# Nanobody design against a sequestosome-1-like protein

The target is sequestosome-1-like isoform X2 from Syngnathinae, and the sequence used may represent a single domain. The site combines a largely hydrophobic helix, a strand near the N-terminus and loops bearing acidic and basic residues.

Target sequence: MVARRISLKMVVKAYLLAEDEAVKEIHKFPFVCEEEWDAPTTVYELRQTISMRFFDEEDTAFEMFYRDGEGNLVAISSYEDLMMGVACMKDDLFLVDIKGTVIEDHF

Starting binder, a 117-residue nanobody (VHH): EVQLVESGGGLVQTGGSLRLSCTASGSISSFLIIGWYRQVPGTQYELVAGIFSNGFINYEDSVKGRFTISRDNAKNTLYLQMNSLKPEDTGMYYCAGILKATAGSSWGQGTQVTVSS

Co-folded model of the target and the binder:
């Protein structure tokens, strides 16, 4: 029996933010968000896609956020976080803010 | 927690039309996304058409222009108007969605659509 999964086609627009929250870089790409039955496979896939687009390397250190209805940055670390972010989308456009934790902000 | 019940399937000739209905036991606005999926047994479930909570509508390419998804929030009912039906549209059609509150899915039991040559 083939497993029943809901999938959501969306367009991700990701913004790499500097320390002062200025936009350093933007990438826009199609993404298919699939319903998860167990650990956060879809969040991992989104994370790796972003990692490759911005840093040309898998598993780089950065944080992902969506903006809620009040404009607050809310972390995306679980499937449930991702779905709450999808609830805030306009049309099929999913906006993600990226903050790198290894960038020259150690000073 | 929200049950979905489909109706309107049946046998129809090529070129014919059918209208599927899906009634929710709770508010249809409880869904982040709700839509129609179809399956030929032994294959993957294919999204036919879906509505996001923000009103955005997605269609599978092969049904664009022939199928129309709509909802009536007052009746807690989702519809799929299927026109210009082809034998390739044959399958079990399911109403399904992701609940806002839990991020979990709800699926109906399905309604059979059979399109004869």
């Amino acid at each position: 029996m083939v497993a029943r999964r809901i999938s959501l086609k969306m367009v991700v627009k990701a913004y790499l933010l500097a320390e002062d929250e200025a936009v350093k870089e933007i990438h826009k790409f199609p993404f298919v968000c699939e319903e998860e039955w167990d650990a956060p496979t879809t969040v991992y896939e989104l994370r790796q896609t972003i990692s490759m687009r911005f840093f040309d390397e898998e598993d780089t250190a950065f944080e992902m956020f969506y903006r809620d209805g009040e404009g607050n940055l809310v972390a995306i670390s679980s499937y449930e976080d991702l779905m709450m972010g999808v609830a805030c989308m306009k049309d099929d456009l999913f906006l993600v803010d990226i903050k790198g934790t290894v960038i020259e902000d150690h000073f | 927690e929200v049950q979905l019940v489909e109706s309107g399937g049946g046998l129809v000739q090529t070129g014919g039309s059918l209208r599927l209905s899906c009634t929710a036991s709770g508010s249809i606005s409880s869904f982040l996304i709700i839509g129609w999926y179809r399956q030929v047994p032994g294959t993957q479930y294919e999204l036919v058409a879906g509505i996001f909570s923000n009103g955005f509508i997605n269609y599978e390419d092969s049904v664009k222009g022939r199928f129309t998804i709509s909802r009536d929030n007052a009746k807690n009912t989702l519809y799929l108007q299927m026109n210009s039906l082809k034998p390739e549209d044959t399958g079990m059609y399911y109403c399904a969605g992701i609940l806002k509150a839990t991020a979990g899915s709800s699926w109906g039991q399905g309604t059979q659509v059979t399109v004869s040559s």

Every structure and every effect on binding here is a computational prediction, not a measurement. Residues are numbered sequentially along each chain, not by an antibody scheme.

On the target, the helix spans Tyr79 to Cys88 and leads into a loop from Met89 to Asp92. Arg4 to Met10 and Glu35 to Trp37 complete the site. Each mutant is made from and compared with the incumbent, the best design so far.

## 1. p.Ser53Gly/p.Asn54Ser

These CDR2 edits are expected to help greatly, and the mutant becomes the incumbent. Binder Ser53 only grazes target Ala87, whereas Gly53 and Ser54 both form backbone-to-backbone hydrogen bonds with it. Ser54 gives up the asparagine's bond to the backbone of target Asp91, keeps that to Met89 and rests against Cys88. Smaller residues may let the main chains approach, though neither edit is tested alone.

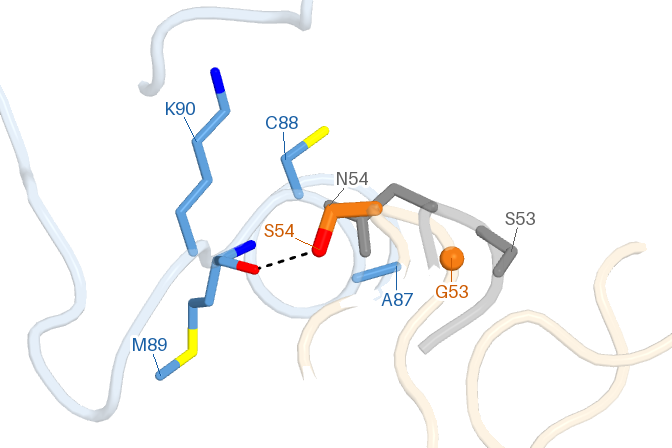
p.Ser53Gly/p.Asn54Ser with the old binder laid onto the new pose, showing old side chains in gray, new ones in orange and target Ala87 to Lys90 in blue. Here and below, any dashes link polar atoms that lie close in one sampled model; the discussion ignores those that don't recur across predictions.

## 2. p.Leu32Phe/p.Ser54Gly

This mutant is a much poorer predicted binder. In CDR1, Phe32 meets the same target residues as leucine: Met83, Met84 and Ala87. Binder Gly54 keeps the backbone bond to target Ala87 but loses Cys88 and Met89. The larger ring thus finds no new partner, while removing the serine side chain may loosen CDR2.

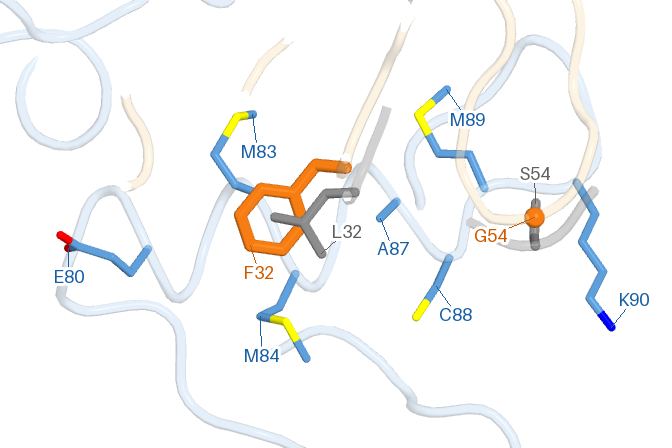
p.Leu32Phe/p.Ser54Gly beside target Met83, Met84, Ala87, Cys88 and Met89.

## 3. p.Phe56Tyr/p.Gly104Arg

By the model, this mutant is more likely to bind, and both edits are carried forward. Binder Tyr56 stays against target Met89 to Asp91 and adds a hydrogen bond to the Asp92 backbone. In CDR3, Gly104 hardly reaches target Glu35, but Arg104 lies along Glu36 and Tyr79 and forms a salt bridge with Glu80. A long cation plausibly suits this acidic patch, although either edit could supply the gain.

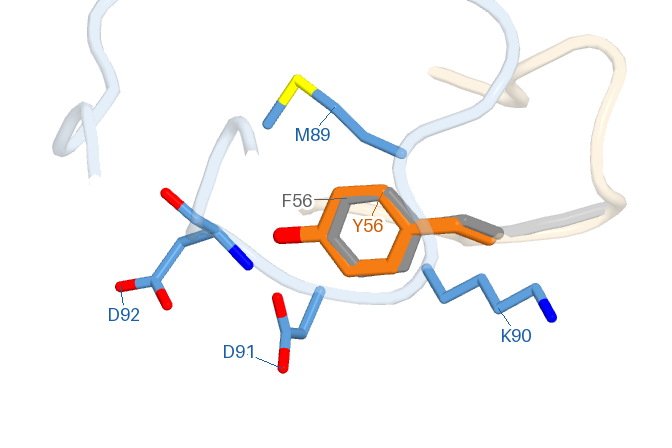
p.Phe56Tyr beside target Met89, Lys90, Asp91 and Asp92.

## 4. p.Leu32Tyr/p.Ser54Arg

The pair is expected to hurt badly. Binder Tyr32 trades target Ala87 for Glu80. Arg54 still touches target Cys88 but lacks serine's hydrogen bonds to Ala87 and Met89, and neighbouring Gly53 loses its backbone bond too. Added bulk may push the binder off the end of the helix.

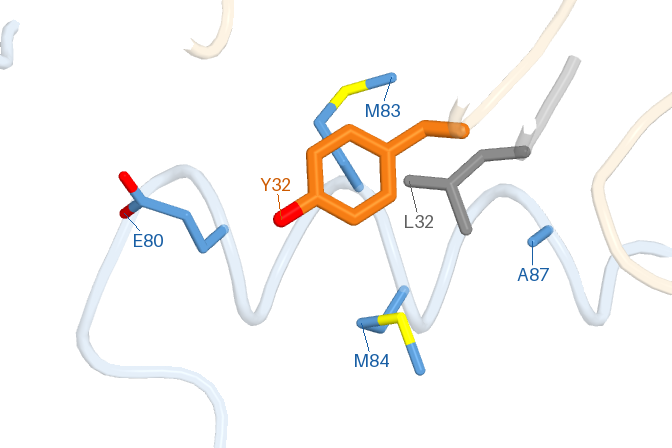
p.Leu32Tyr with target Glu80, Met83, Met84 and Ala87.

## 5. p.Phe52Ile/p.Ala96Gly

The model makes this mutant far less likely to bind. Binder Phe52 covers target Val86 and Met89, while Ile52 reaches only Ala87, and the Gly53 backbone bond disappears. Binder position 96 merely brushes target Ile6 either way. The contacts point to the missing ring, though glycine could also unsettle the base of CDR3.

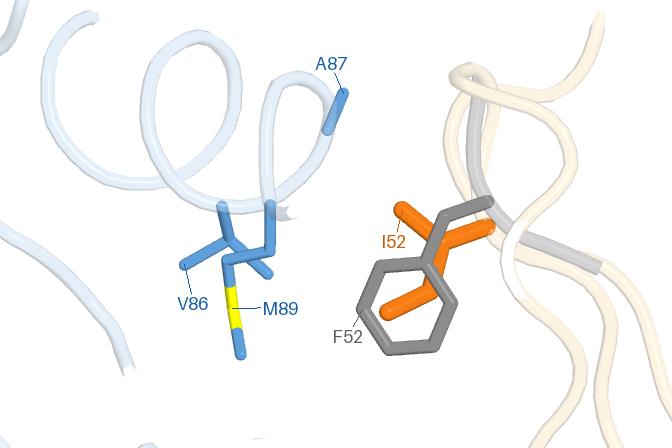
p.Phe52Ile near target Val86, Ala87 and Met89.

## 6. p.Ile33Lys/p.Arg104Trp

A much poorer predicted binder results. In the incumbent, Ile33 touches target Ala87 and Arg104 pairs with target Glu80. The mutant cannot be placed reliably, so its contacts are unknown. Charging a nonpolar contact and removing a salt bridge are both possible costs.

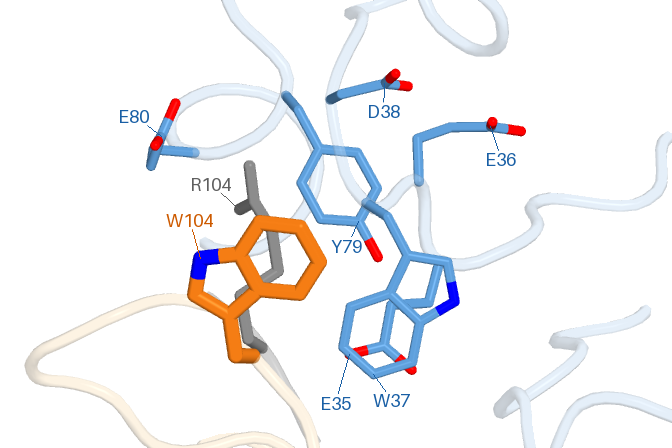
p.Arg104Trp with target Glu35 to Asp38, Tyr79 and Glu80.

## 7. p.Tyr56Arg/p.Arg104Lys

These edits are expected to hurt considerably. Binder Arg56 gains a salt bridge with target Asp92 but abandons tyrosine's contact with Met89 to Asp91. Lys104 only skims target Glu35 and Glu36, losing Tyr79 and Glu80. Positive charge alone seems insufficient where a ring or guanidinium group offers a broad surface.

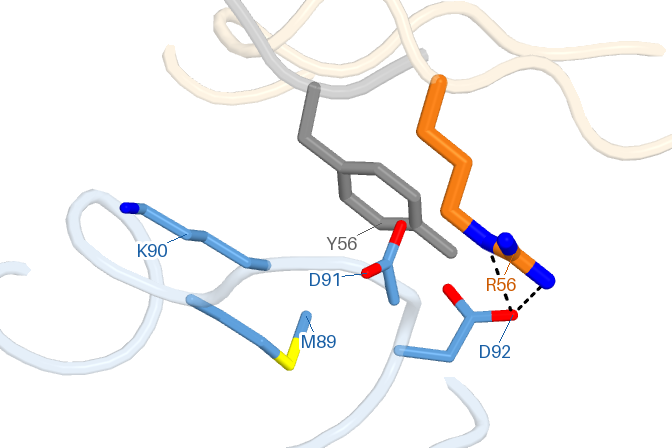
p.Tyr56Arg against target Met89 to Asp92.

## 8. p.Phe52Arg/p.Gly97Tyr

Binding is much less likely for this mutant, by the model. Binder Arg52 retains target Met89 but exchanges Val86 for Ala87, bringing charge to a hydrophobic patch. Gly97 is marginally in touch with target Ile6, and Tyr97 finds no lasting partner. Its bulk may disturb CDR3, where Ile98 loses target Met83.

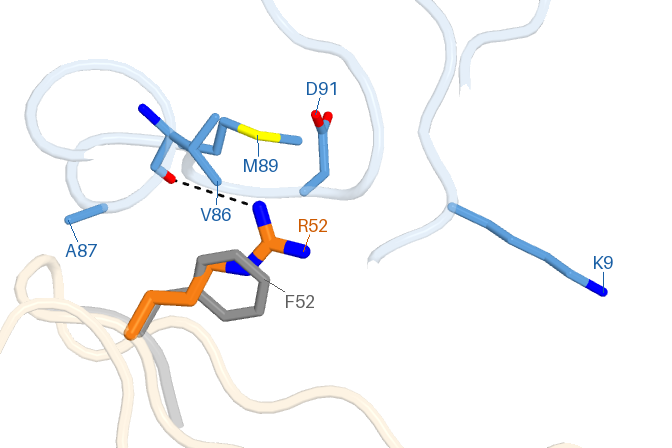
p.Phe52Arg among target Lys9, Val86, Ala87, Met89 and Asp91.

## 9. p.Leu32Val/p.Asn58Arg

This mutant is a better predicted binder and becomes the incumbent. Binder Val32 keeps target Met83 and Ala87 while swapping Met84 for Val86. Asn58 has no stable target contact, but Arg58 bonds to the backbone of target Lys9 and forms a salt bridge with Asp92. Binder Tyr56 also gains a hydrogen bond to that aspartate. Arginine's reach is an appealing explanation, but the edits are not separated.

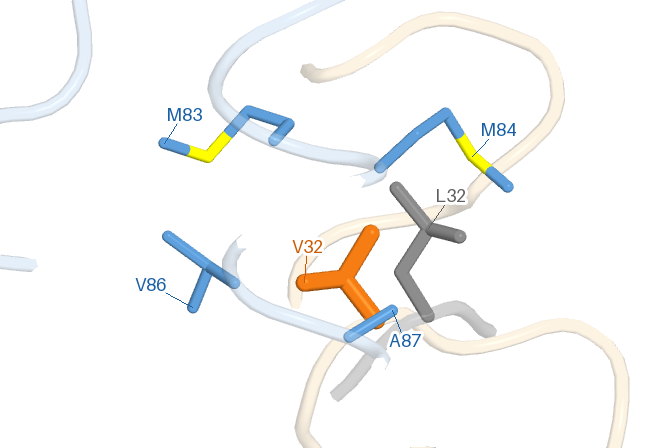
p.Leu32Val beside target Met83, Met84, Val86 and Ala87.

## 10. p.Ser29Leu/p.Tyr56Trp

The edits are expected to make little difference, so the incumbent stays. Binder position 29 has no persistent target contact as either residue. Trp56 loses tyrosine's hydrogen bond to target Asp92 but adds Met89 to its contacts along the loop, perhaps an even trade.

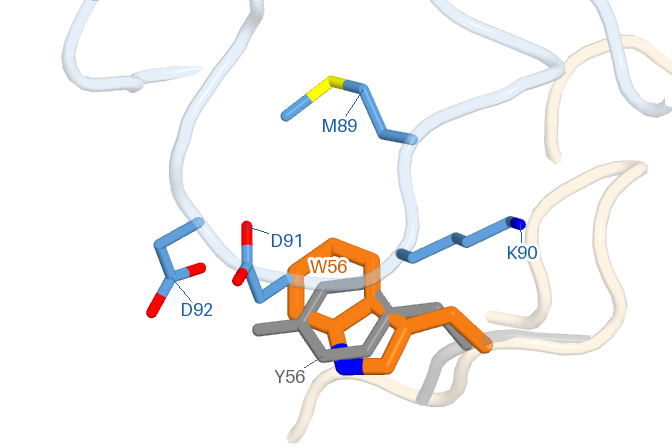
p.Tyr56Trp alongside target Met89 to Asp92.

## 11. p.Phe52Gln/p.Ser105Phe

This mutant is far less likely to bind, by the model. The edits remove the ring covering target Val86 and Met89 and the small hydroxyl side chain that bonds to target Glu35 beside Ile6. Either loss could matter, but no dependable arrangement of the complex emerges to explain the result.

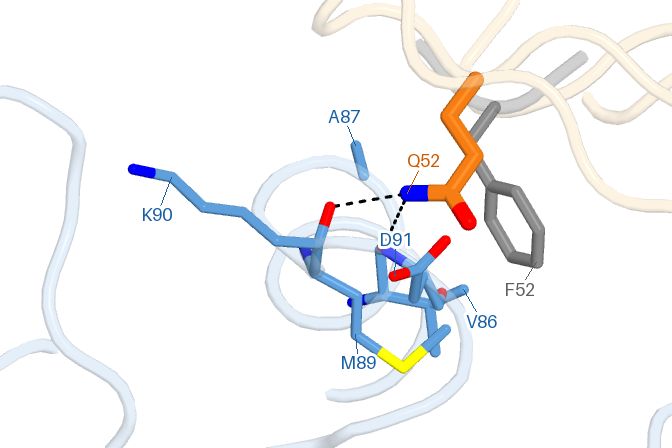
p.Phe52Gln with target Val86, Ala87 and Met89 to Asp91.

## 12. p.Val32Leu/p.Ile98Thr

Predicted binding is about unchanged, and neither edit is kept. Binder Leu32 returns from target Val86 to Met84, while Thr98 holds target Met83 but lets go of Ile6. Unless their effects cancel, both substitutions appear tolerable, with threonine preserving isoleucine's branched shape.

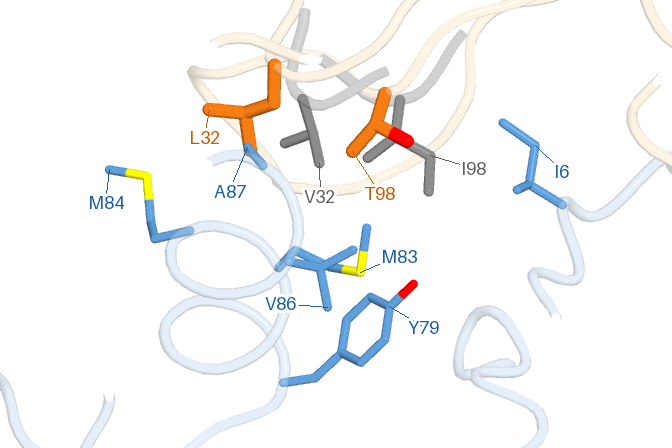
p.Val32Leu/p.Ile98Thr near target Ile6, Met83, Met84, Val86 and Ala87.

## 13. p.Arg58Glu/p.Arg104Asn

Replacing these arginines is expected to hurt. Binder Glu58 loses the salt bridge to target Asp92 and scarcely meets Lys9. In the incumbent, Arg104 bonds to the backbone of target Glu36 and leans on Trp37 and Tyr79, whereas Asn104 just grazes Glu35. Shorter side chains without positive charge probably fit these acidic surroundings less well.

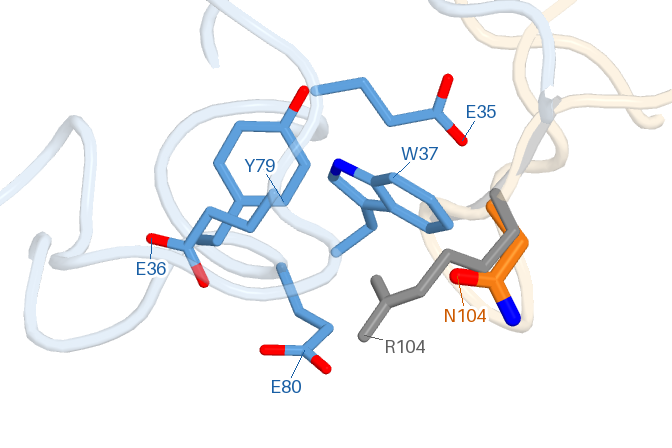
p.Arg104Asn beside target Glu35 to Trp37, Tyr79 and Glu80.

## 14. p.Val32Leu/p.Phe52Asp

The mutant is a far poorer predicted binder. Leu32 again exchanges target Val86 for Met84. Asp52 loses target Val86 and makes only faint contact with Ala87 and Met89, and binder Gly53 and Ser54 lose their backbone bonds to Ala87. Since Leu32 appears tolerated in mutant 12, the carboxylate at a hydrophobic patch is the likelier cause.

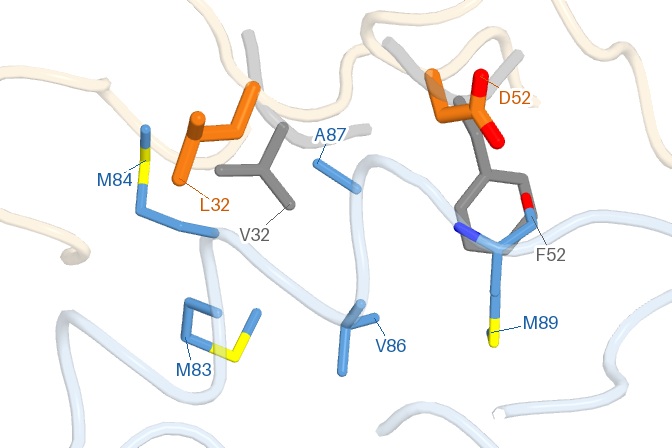
p.Val32Leu/p.Phe52Asp with target Met83, Met84, Val86, Ala87 and Met89.

## 15. p.Ile98Arg/p.Arg104Lys

The model finds this mutant much less likely to bind. Binder Arg98 leaves target Met83 but adds hydrogen bonds to target Tyr79 and the backbones of Ile6 and Cys33. Lys104 loses arginine's hold on target Glu36, Trp37 and Tyr79, and binder Ala103 loses its backbone bond to Tyr79. The new bonds may not repay those losses or the cost of stripping water from a charge.

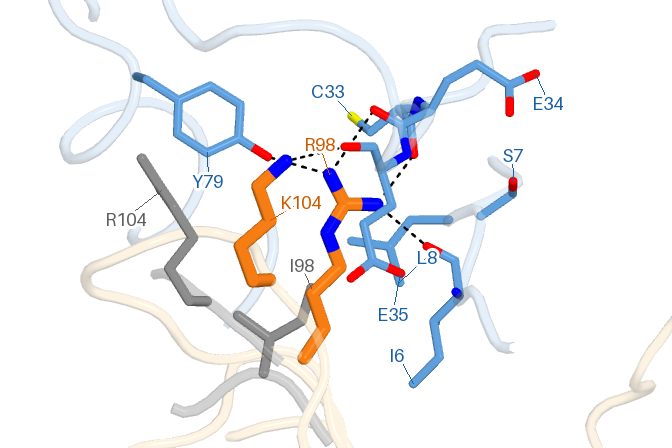
p.Ile98Arg/p.Arg104Lys among target Ile6, Leu8, Cys33, Glu35 and Tyr79.

## 16. p.Ile98Leu/p.Ser105Asn

Together these edits are expected to hurt greatly. Binder Leu98 trades target Met83 for Glu35. Asn105 retains serine's contacts with target Ile6 and Glu35 and adds a bond to the Arg4 backbone. However, binder Gly53 and Ala103 lose their backbone bonds, and Arg104 leaves target Trp37. Modest shape changes in CDR3 may shift the wider interface.

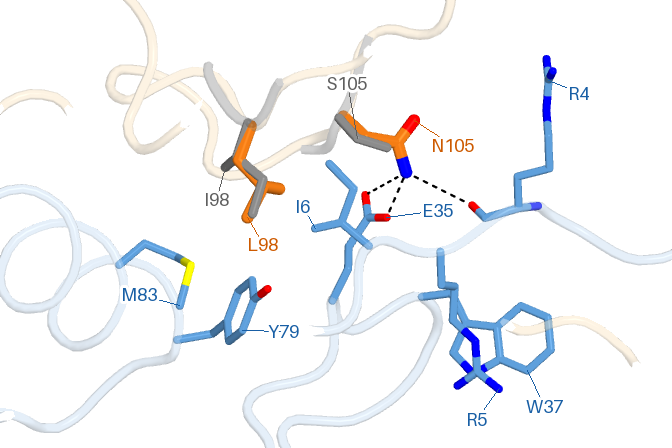
p.Ile98Leu/p.Ser105Asn near target Arg4, Ile6, Glu35, Trp37, Tyr79 and Met83.

## 17. p.Tyr56Phe/p.Arg58Lys

This mutant is an essentially equal predicted binder, and the incumbent remains. Phe56 drops the hydrogen bond to target Asp92 but picks up Met89. Lys58 keeps the salt bridge to target Asp92 without bonding to the Lys9 backbone. A ring and a positive charge appear sufficient here.

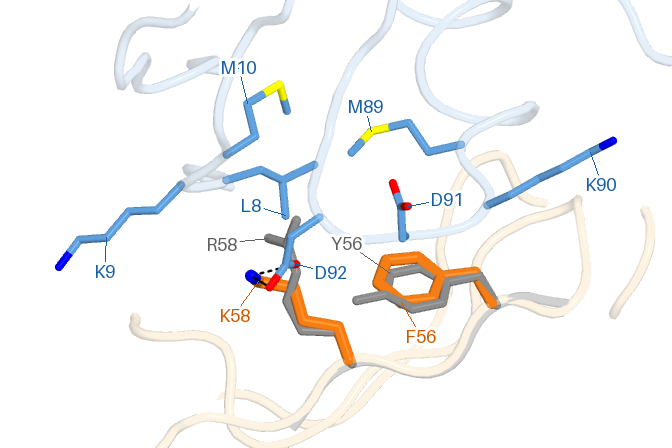
p.Tyr56Phe/p.Arg58Lys with target Leu8 to Met10 and Met89 to Asp92.

## 18. p.Ile33Glu/p.Ala103Tyr

By the model, binding becomes far less likely. In the incumbent, Ile33 touches target Leu8, and Ala103 nestles against target Tyr79, Glu80 and Met83. The mutant's placement is too uncertain to assign contacts. Charge at the first position or crowding at the second could be responsible.

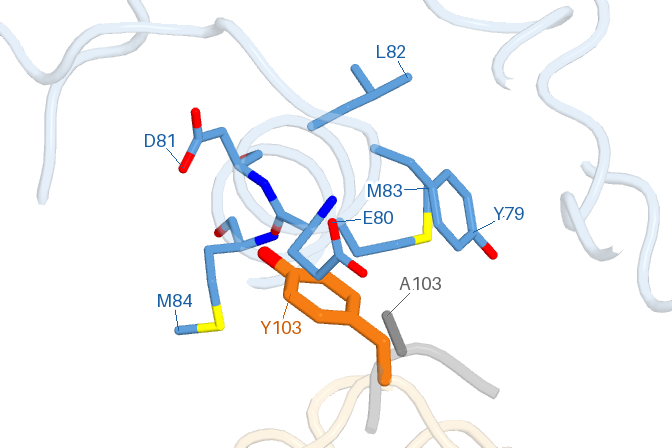
p.Ala103Tyr laid onto the incumbent's pose, beside target Tyr79 to Met84.

## The final design and what the target favors

The best design is mutant 9, a much better predicted binder than the start, with a confidently modelled interface. It carries p.Leu32Val/p.Ser53Gly/p.Asn54Ser/p.Phe56Tyr/p.Asn58Arg/p.Gly104Arg.

Final sequence: EVQLVESGGGLVQTGGSLRLSCTASGSISSFVIIGWYRQVPGTQYELVAGIFGSGYIRYEDSVKGRFTISRDNAKNTLYLQMNSLKPEDTGMYYCAGILKATARSSWGQGTQVTVSS

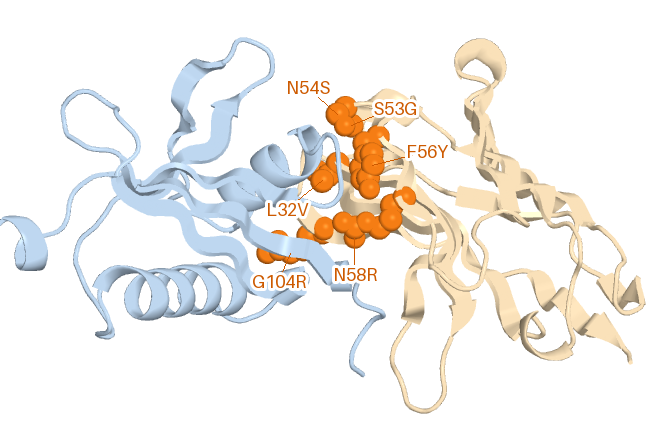
The whole final complex, with the target pale blue, the binder pale orange and side chains that differ from the start as orange spheres.

Because the edits come in pairs, preferences at single positions are inferences. In the binder's CDR2, the predictions favor Phe52 over target Val86 and Met89, followed by small Gly53 and Ser54 for backbone bonding to target Ala87. They also favor an aromatic residue at binder position 56 along the target loop, and arginine or lysine at 58 opposite target Asp92.

In CDR1, they favor valine or leucine at 32 against the helix, with a nonpolar Ile33. In CDR3, they favor isoleucine or threonine at 98 against target Met83, compact Ala103 and Ser105, and arginine rather than lysine at 104 near target Glu36 and Tyr79. The unedited framework residues Tyr37, Tyr45, Tyr94 and Trp107 complete the interface over target Arg4 to Ile6.

The predictions argue against polar or charged replacements at binder positions 33 and 52, aromatic bulk at 32, 103 and 105, and edits that break the backbone bonds to the target's helix, even when they add contacts elsewhere.